# Antibody substitutions against a Vibrio DUF2799 domain-containing protein

The target, a DUF2799 domain-containing protein from Vibrio: MKKLLWLVLLGGCANIDMPPTGSPSAWQAFGVQQGEQGKLKITQAQMLKQDEQGLMDEQLYQAYSQGYEQGRQQYCQQSAYLLGVSGKYYLGVCDDINIWFRQDYASGRHSTAGEL

The starting Fv, numbered sequentially along its heavy (H:) and light (L:) chains: VH: QVQLVQSGAEVKKPGASVKVSCKASGYNLTDNLINWMRQAPGQGLEWMGWIIPIFDLTKYADKFQGRVTFTLDTSISTAYMELSRLRSDDTAVYYCARPKGNRHVIAYWGQGTLVTVSS VL: DVVMTQSPLSLPVTLGQPASISCRSSQSLQDEFGGNLLHWYLQKPGQSPQLLIYKGSYRASGVPDRFSGSGSGTDFTLKISRVEAEDVGVYYCMQDYHTPYTFGQGTKLEIK

A model of the two together, with the target as the first chain:
């Protein structure tokens, strides 16, 4: 039954799974994971709003940022056309480093447009 | 360096089938899609379709639907195009081609395979 | 299917002179980002096609700057500022926005 999964949606506002430690290496790994998934970069202000333990500082954010850039570079090496064919969302994270990425993605989406 | 090397020329009779191979080197066959084109003697280029290896997905131009099949053997980095129920107007040079890098625009072409269909 | 119409189909040119080839499509090739999914290929005698210009106006790697592309939507132009002997062959425009992908009829460039 295609509607059996609506119970899963109750967690749609879940917090970002930020590392529970002050470890720079943990924050770098988190950044890599986020970048590799093509997620939008989280600003330091956004992280501070969710930092209930007061762990976030400039050093941890820099570790996150370095990891995020590494992951993003990897994500942007894929074929944007194939990403578009796959039906996965593209959040625009490659547009500044590859001026053709969004156009190729749209071409991939278009390759299946108007199918019967 | 990306290179696409195709099988040699073939002579076929009407009603037969032909299977053209396209061996890729210098990249992973699954990194992008592969297009097939043909060119009749003295004529222009015609797109036959593409195959996307990672999705096992094919798209054929309507003109060839039902007569053409694209397949892969990833263990030997080779794509295949098989055209069945050949007729004399299928005489052409057949090309495999792929995009450069992670792009979509066709940039690398095989050397072509002449298929001659005659009685 | 998108019909690609090239003109002229035969183009004799004096060495060193400019050349211009027109390509018109029966449907717009411009995507929602303003990009043009129109490409130019040169097929030299006895060779496979080679990419010259992609997305209307961008030169492929290794293509001399005497080649340029322009246009948008349905009307596109390939220009050669000074024709050289190595430019002889058949030029095709090609679109990959709408399936089936289609080519123009070709323009045969010759030195006269």
């Amino acid at each position: 039954m295609k509607k059996l999964l609506w119970l899963v949606l109750l967690g749609g506002c879940a917090n970002i799974d930020m590392p529970p430690t002050g470890s720079p290496s943990a924050w770098q790994a988190f950044g890599v994971q986020q970048g590799e998934q093509g997620k939008l970069k989280i600003t330091q202000a956004q992280m501070l709003k969710q930092d209930e333990q007061g762990l976030m500082d400039e050093q941890l954010y820099q570790a996150y940022s370095q990891g995020y850039e590494q992951g993003r570079q990897q994500y942007c090496q894929q074929s944007a056309y194939l990403l578009g064919v796959s039906g996965k969302y593209y959040l625009g994270v490659c547009d500044d480093i590859n001026i053709w990425f969004r156009q190729d993605y749209a071409s991939g989406r278009h390759s299946t447009a108007g199918e019967l | 360096q990306v290179q696409l090397v195709q099988s040699g020329a073939e002579v076929k009779k009407p009603g037969a089938s032909v299977k053209v191979s396209c061996k890729a080197s210098g990249y992973n066959l699954t990194d992008n899609l592969i297009n097939w084109m043909r060119q009749a003697p003295g004529q222009g280029l015609e797109w036959m379709g593409w195959i996307i290896p990672i999705f096992d997905l094919t798209k054929y131009a309507d003109k060839f639907q039902g007569r053409v099949t694209f397949t892969l053997d990833t263990s030997i980095s080779t794509a295949y195009m098989e055209l069945s129920r050949l007729r004399s107007d299928d005489t052409a040079v057949y090309y495999c081609a792929r995009p450069k890098g992670n792009r979509h625009v066709i940039a690398y072409w095989g050397q072509g395979t002449l298929v001659t269909v005659s009685s | 299917d998108v019909v690609m119409t090239q003109s002229p189909l035969s183009l004799p040119v004096t060495l060193g002179q400019p050349a211009s080839i027109s390509c018109r499509s029966s449907q717009s090739l411009q995507d929602e980002f303003g990009g043009n999914l129109l490409h130019w290929y040169l097929q030299k005698p006895g060779q496979s096609p080679q990419l010259l210009i992609y997305k209307g106006s961008y030169r492929a790697s290794g293509v001399p700057d005497r080649f340029s592309g322009s246009g948008s939507g349905t009307d596109f132009t390939l220009k050669i500022s000074r024709v050289e002997a190595e430019d002889v062959g058949v030029y095709y425009c090609m679109q990959d926005y709408h399936t089936p992908y289609t080519f123009g009829q070709g323009t045969k460039l010759e030195i006269k």

All structures and binding effects described here are computed predictions, and none has been measured.

## 1. H:L29→I/H:R103→S

This double mutant, altered in CDR-H1 and CDR-H3, ranks worse than the starting Fv, which remains the incumbent. Neither antibody can be placed reliably on the target, so contacts cannot explain the loss or assign it to either substitution.

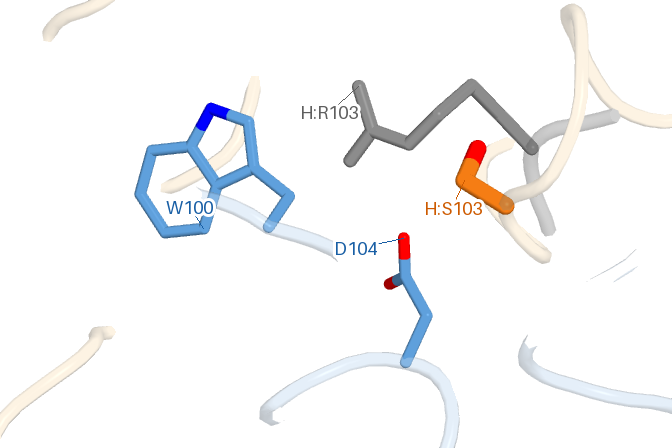
H:R103→S near target W100 and D104, with the old side chain gray, the new one orange and target residues blue. Only one of the repeated predictions is pictured each time, with dashes for its possible hydrogen bonds; the description keeps to bonds found in a majority of the models.

## 2. H:I52→N

Asparagine at H:52, in CDR-H2, is expected to reduce affinity and is not kept. A polar amide replaces a branched hydrocarbon, but with the binding mode uncertain before and after, no particular contact can be blamed.

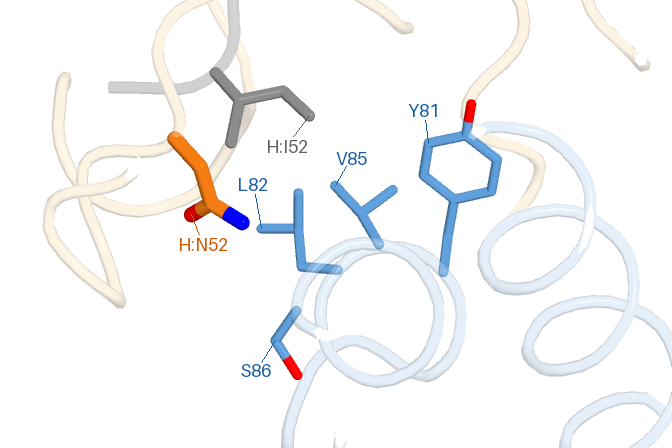
H:I52→N beside target Y81, L82, V85 and S86.

## 3. L:G35→H

Histidine in place of this CDR-L1 glycine leaves the ranking about where it was. The added ring brings no well-defined binding mode, and the starting Fv stays the incumbent.

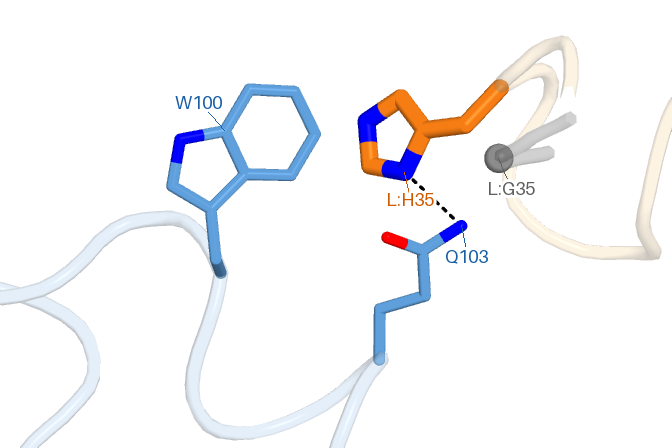
L:G35→H with target W100 and Q103.

## 4. L:G35→V

Valine at the same position is expected to enhance affinity greatly, and this mutant becomes the incumbent. The Fv now takes a definite position on a largely helical surface, with L:V35 lying against target W100 and Q103. Since histidine gave no benefit, simply adding a side chain is not enough. The likely advantage is a compact, nonpolar group that fits between the indole and the glutamine.

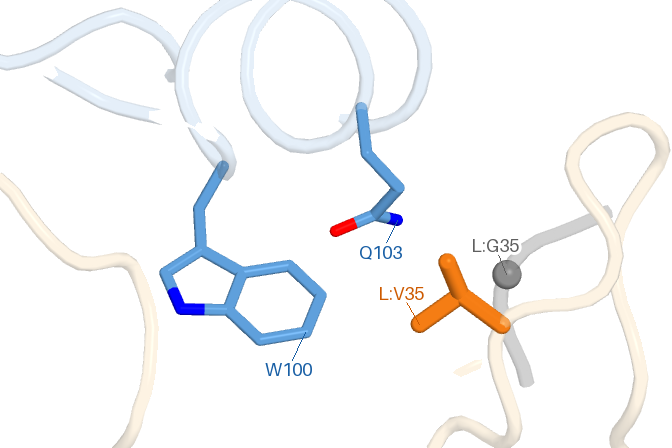
L:G35→V with target W100 and Q103.

## 5. H:I52→E/H:H104→A

Together, these substitutions in CDR-H2 and CDR-H3 rank far worse and are dropped. In the incumbent, H:I52 rests on target L82 and V85, while H:H104 lies against target Y81 and D104 and hydrogen-bonds to D104 through its own backbone. The mutant has no dependable placement. Glutamate would bring a charge to a hydrophobic patch and alanine would remove the ring's packing, so either or both could be responsible.

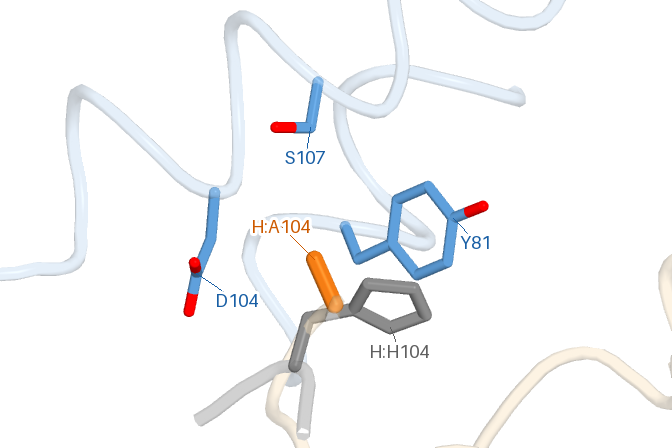
H:H104→A among target Y81, D104 and S107.

## 6. H:F55→M/H:L57→Y

Predicted affinity is essentially unchanged by this CDR-H2 pair, so the incumbent stands. Methionine covers target V85 and S86 as phenylalanine did, and tyrosine settles against target V85 and T112, which leucine only grazed. The fuller contact brings no net gain. Both positions may tolerate other large side chains, or the two effects may cancel.

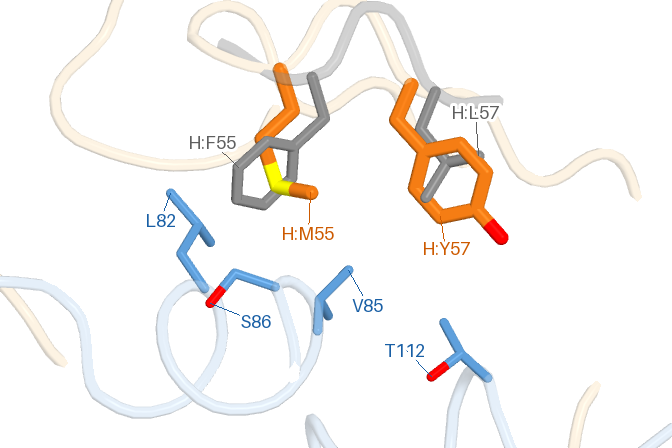
H:F55→M/H:L57→Y alongside target L82, V85, S86 and T112.

## 7. L:Y54→S

With serine at this framework position next to CDR-L2, the mutant ranks worse and is set aside. The tyrosine leans on target W100, whereas serine makes no lasting contact. CDR-H3 also responds: H:N102 gains hydrogen bonds to the backbone of target Q77 and Q78 and packing against Q78, while H:H104 loses both its packing and its backbone hydrogen bond with target D104. The new interactions apparently do not repay those lost.

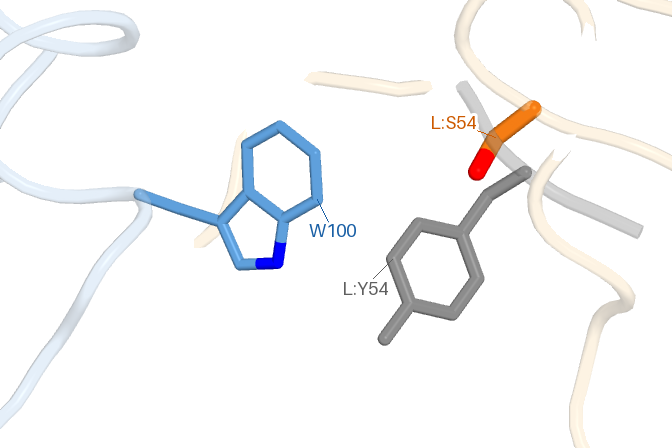
L:Y54→S next to target W100.

## 8. L:Y54→W

Tryptophan here ranks about level with the incumbent, which keeps its tyrosine. Contact with target W100 is preserved, and H:F55 additionally reaches target L82. Read alongside the serine mutant, this suggests that L:54 needs an aromatic face against W100 but gains little from a larger one.

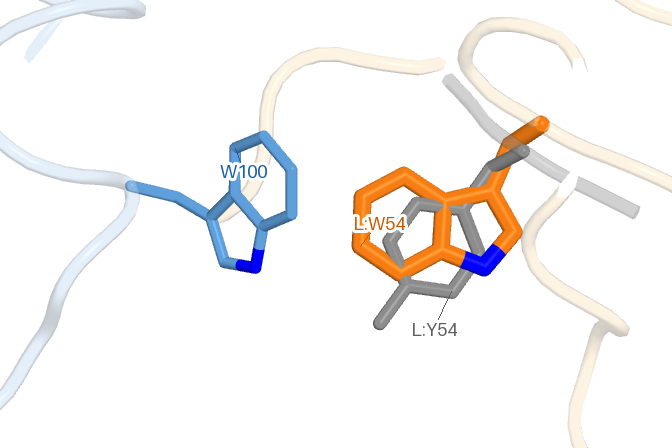
L:Y54→W next to target W100.

## 9. H:L33→D/H:F55→L

This combination in CDR-H1 and CDR-H2 is expected to reduce affinity sharply and is discarded. The incumbent sets H:L33 against target Y81 and H:F55 against target V85 and S86, but the mutant no longer docks convincingly. Aspartate is a plausible cause, since burying a carboxylate against a ring is costly and H:55 accepted methionine in mutant 6. Leucine has a different shape, however, and neither substitution is tested alone.

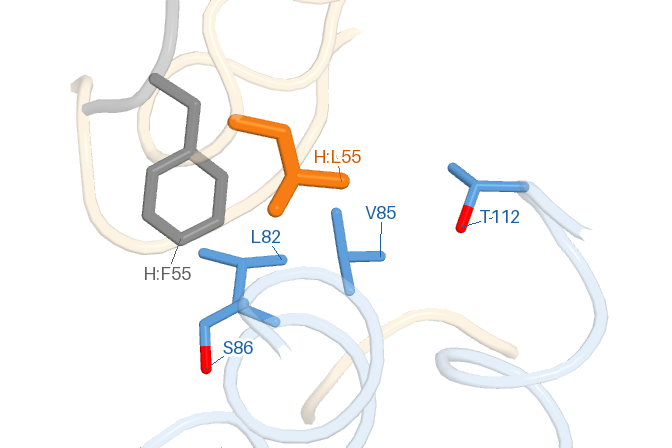
H:F55→L, laid onto the earlier design's pose, with target L82, V85, S86 and T112.

## 10. L:K55→L

Exchanging this CDR-L2 lysine for leucine gives a mutant that ranks far worse, so the lysine stays. L:K55 runs along target W100, hydrogen-bonds to Q103 and forms a salt bridge with D104. With leucine, the modelled complex becomes uncertain. Leucine offers hydrocarbon but cannot reproduce the polar interactions, which points to the charged tip as the important feature.

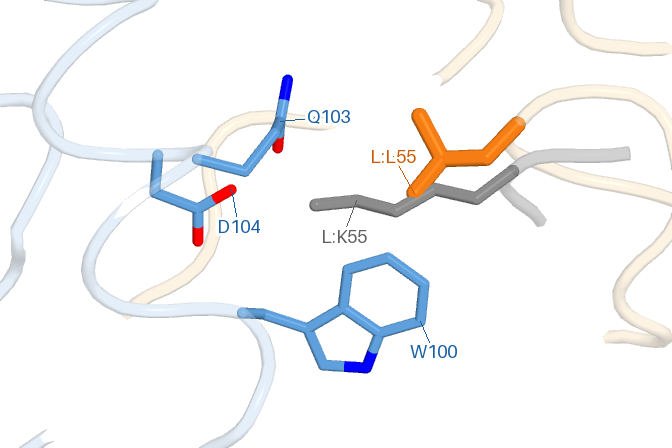
L:K55→L with target W100, Q103 and D104.

## 11. H:G101→T

Threonine at this CDR-H3 position ranks far better and joins L:V35 in a new incumbent. Glycine had no persistent contact, while threonine nestles against target Q78 and S79, loop residues next to the helix bearing Y81. It probably fills unused space, and its β-branched side chain may also restrain a flexible stretch of CDR-H3.

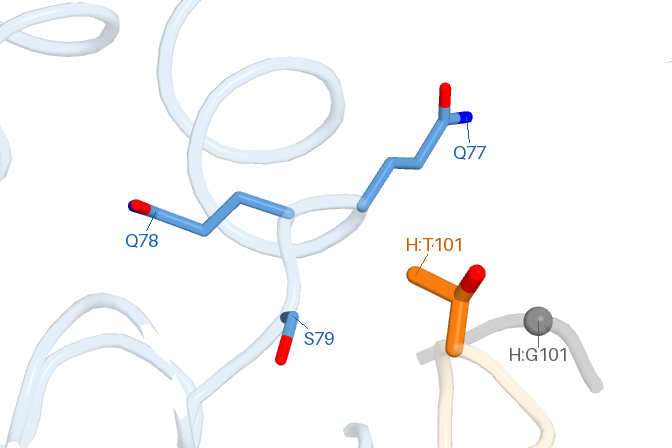
H:G101→T beside target Q77, Q78 and S79.

## 12. H:H104→P

Proline at H:104 is expected to reduce affinity severely and is not retained. The histidine contacts target Y81 and D104, with a backbone hydrogen bond to the latter, and without it the Fv's placement is unreliable. Proline lacks both the imidazole and a backbone NH, and it may distort the loop. Alanine retains the NH, but its pairing with H:I52→E in mutant 5 prevents us from separating side-chain and backbone effects.

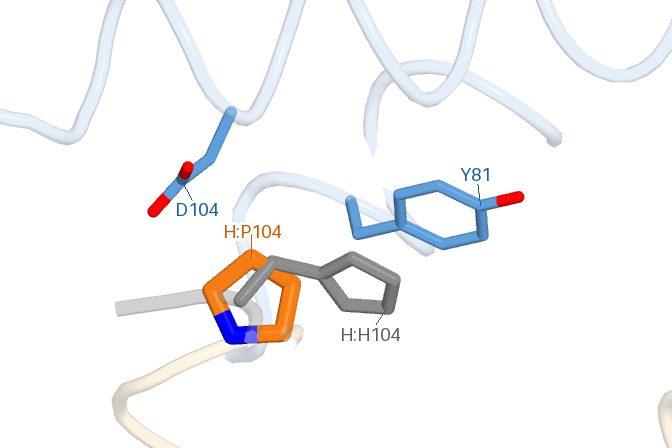
H:H104→P with target Y81 and D104.

## 13. H:W50→V/L:L37→T

Shortening these side chains in CDR-H2 and CDR-L1 makes the design rank worse, and the incumbent holds. H:W50 only brushes target Y81 and S111, as L:L37 does target Q103 and S107. Neither replacement keeps a steady contact, and H:I52 also comes away from target L82. One or both original residues may help position their neighbours, giving them more value than their light contacts suggest.

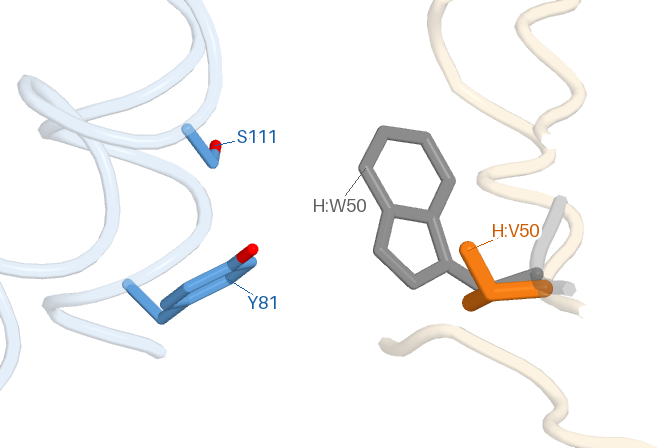
H:W50→V near target Y81 and S111.

## 14. H:I52→M

Methionine at H:52 ranks far worse, so isoleucine remains. Where the incumbent fits against target L82 and V85, the mutant yields no trustworthy arrangement. Methionine is nonpolar too, so hydrophobicity alone seems insufficient. A need for isoleucine's compact, branched shape would fit this result as well as the losses in the mutants carrying asparagine and glutamate.

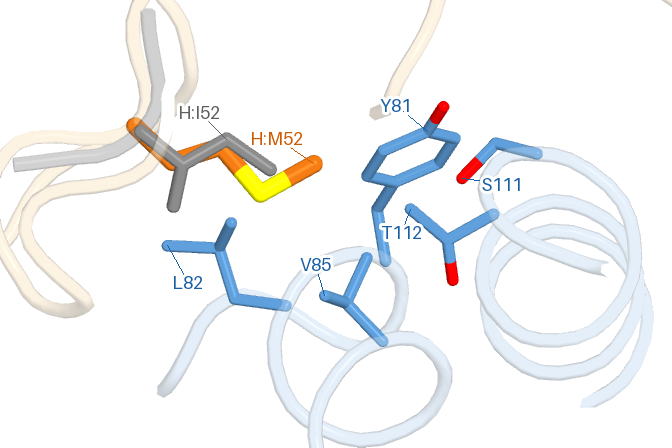
H:I52→M among target Y81, L82, V85, S111 and T112.

## 15. H:T30→N/H:R103→Y

These substitutions in CDR-H1 and CDR-H3 are together expected to enhance affinity, and both pass into the incumbent. Their partners do not change: H:30 still skims target L82, and H:103 still lies against target W100. The contacts therefore do not explain the gain. Tyrosine may suit the indole better than arginine, and the loss with serine in mutant 1 is compatible with a need for bulk, but H:103 never changes alone.

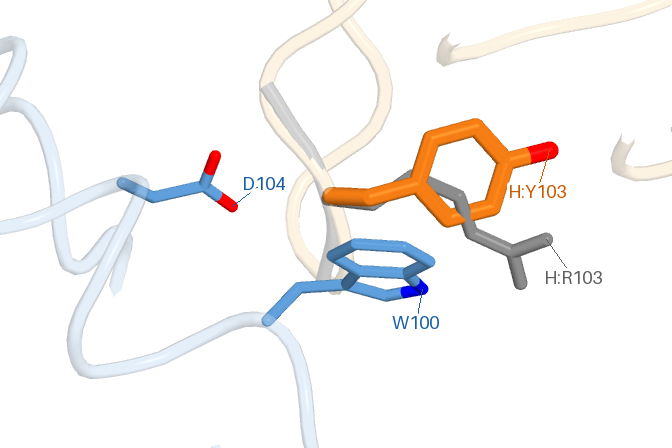
H:R103→Y beside target W100 and D104.

## 16. H:H104→P

The proline substitution, now adjacent to H:Y103, again ranks far worse and is rejected. The incumbent's histidine still meets target Y81 and D104 and keeps its backbone hydrogen bond, while the mutant again lacks a settled binding mode. The new neighbour does not appear to make room for proline.

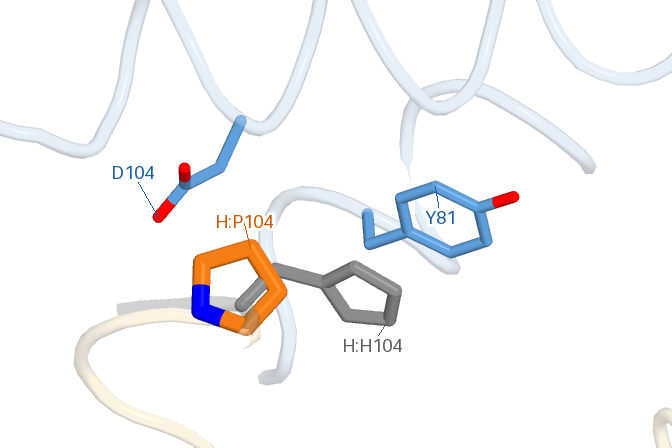
H:H104→P near target Y81 and D104.

## 17. H:I54→N

Asparagine at this CDR-H2 position makes no appreciable difference to predicted affinity, and the incumbent is retained. Isoleucine has only a glancing contact with target L82, which asparagine gives up. The position seems peripheral, in contrast to H:52, where the same exchange ranked worse.

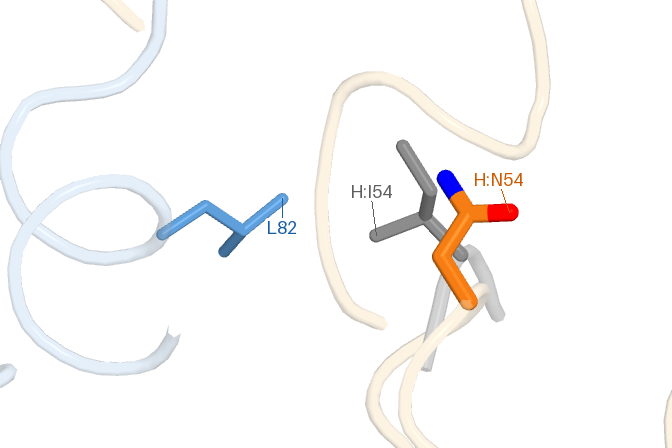
H:I54→N near target L82.

## The best design and what the predictions favor

Mutant 15 is the best overall and ranks far better than the start, with a confidently predicted interface. It carries H:T30→N/H:G101→T/H:R103→Y/L:G35→V.

Its sequence: VH: QVQLVQSGAEVKKPGASVKVSCKASGYNLNDNLINWMRQAPGQGLEWMGWIIPIFDLTKYADKFQGRVTFTLDTSISTAYMELSRLRSDDTAVYYCARPKTNYHVIAYWGQGTLVTVSS VL: DVVMTQSPLSLPVTLGQPASISCRSSQSLQDEFGVNLLHWYLQKPGQSPQLLIYKGSYRASGVPDRFSGSGSGTDFTLKISRVEAEDVGVYYCMQDYHTPYTFGQGTKLEIK

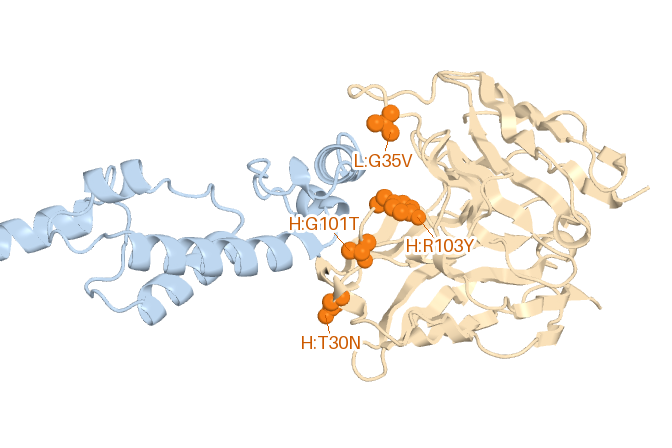
The whole final complex, with the target pale blue, the binder pale orange and side chains that differ from the start as orange spheres.

The predictions favor a binder that surrounds target W100, here with L:V35, L:Y54, L:K55, L:Y58 and H:Y103. They prefer a compact nonpolar side chain at L:35, an aromatic ring at L:54, and lysine at L:55 to reach target Q103 and D104. Tyrosine at H:103 is supported only in combination with H:N30.

A second patch, target Y81, L82, V85 and S86, is met by hydrophobic side chains: leucine at H:33, specifically isoleucine at H:52, and phenylalanine or perhaps methionine at H:55. H:H104 links the patches through target Y81 and D104, and a small branched threonine at H:101 extends the interface to target Q78 and S79.

Other modelled contacts are untested by substitution. H:K59 forms a salt bridge with target E115 and a hydrogen bond to the S111 backbone, while the backbone of H:N102 bonds to target N98. L:D31 and L:E32 hydrogen-bond to target Q103 and H110 respectively, and L:F33 covers target R102, Q103 and A106.

The predictions argue against leaving glycine at L:35 or H:101, trimming the ring from L:54, making L:55 nonpolar, placing proline at H:104, or putting a polar or long, flexible side chain at H:52. On the weaker evidence of paired substitutions, they also discourage an acid at H:33 and smaller side chains at H:50 and L:37.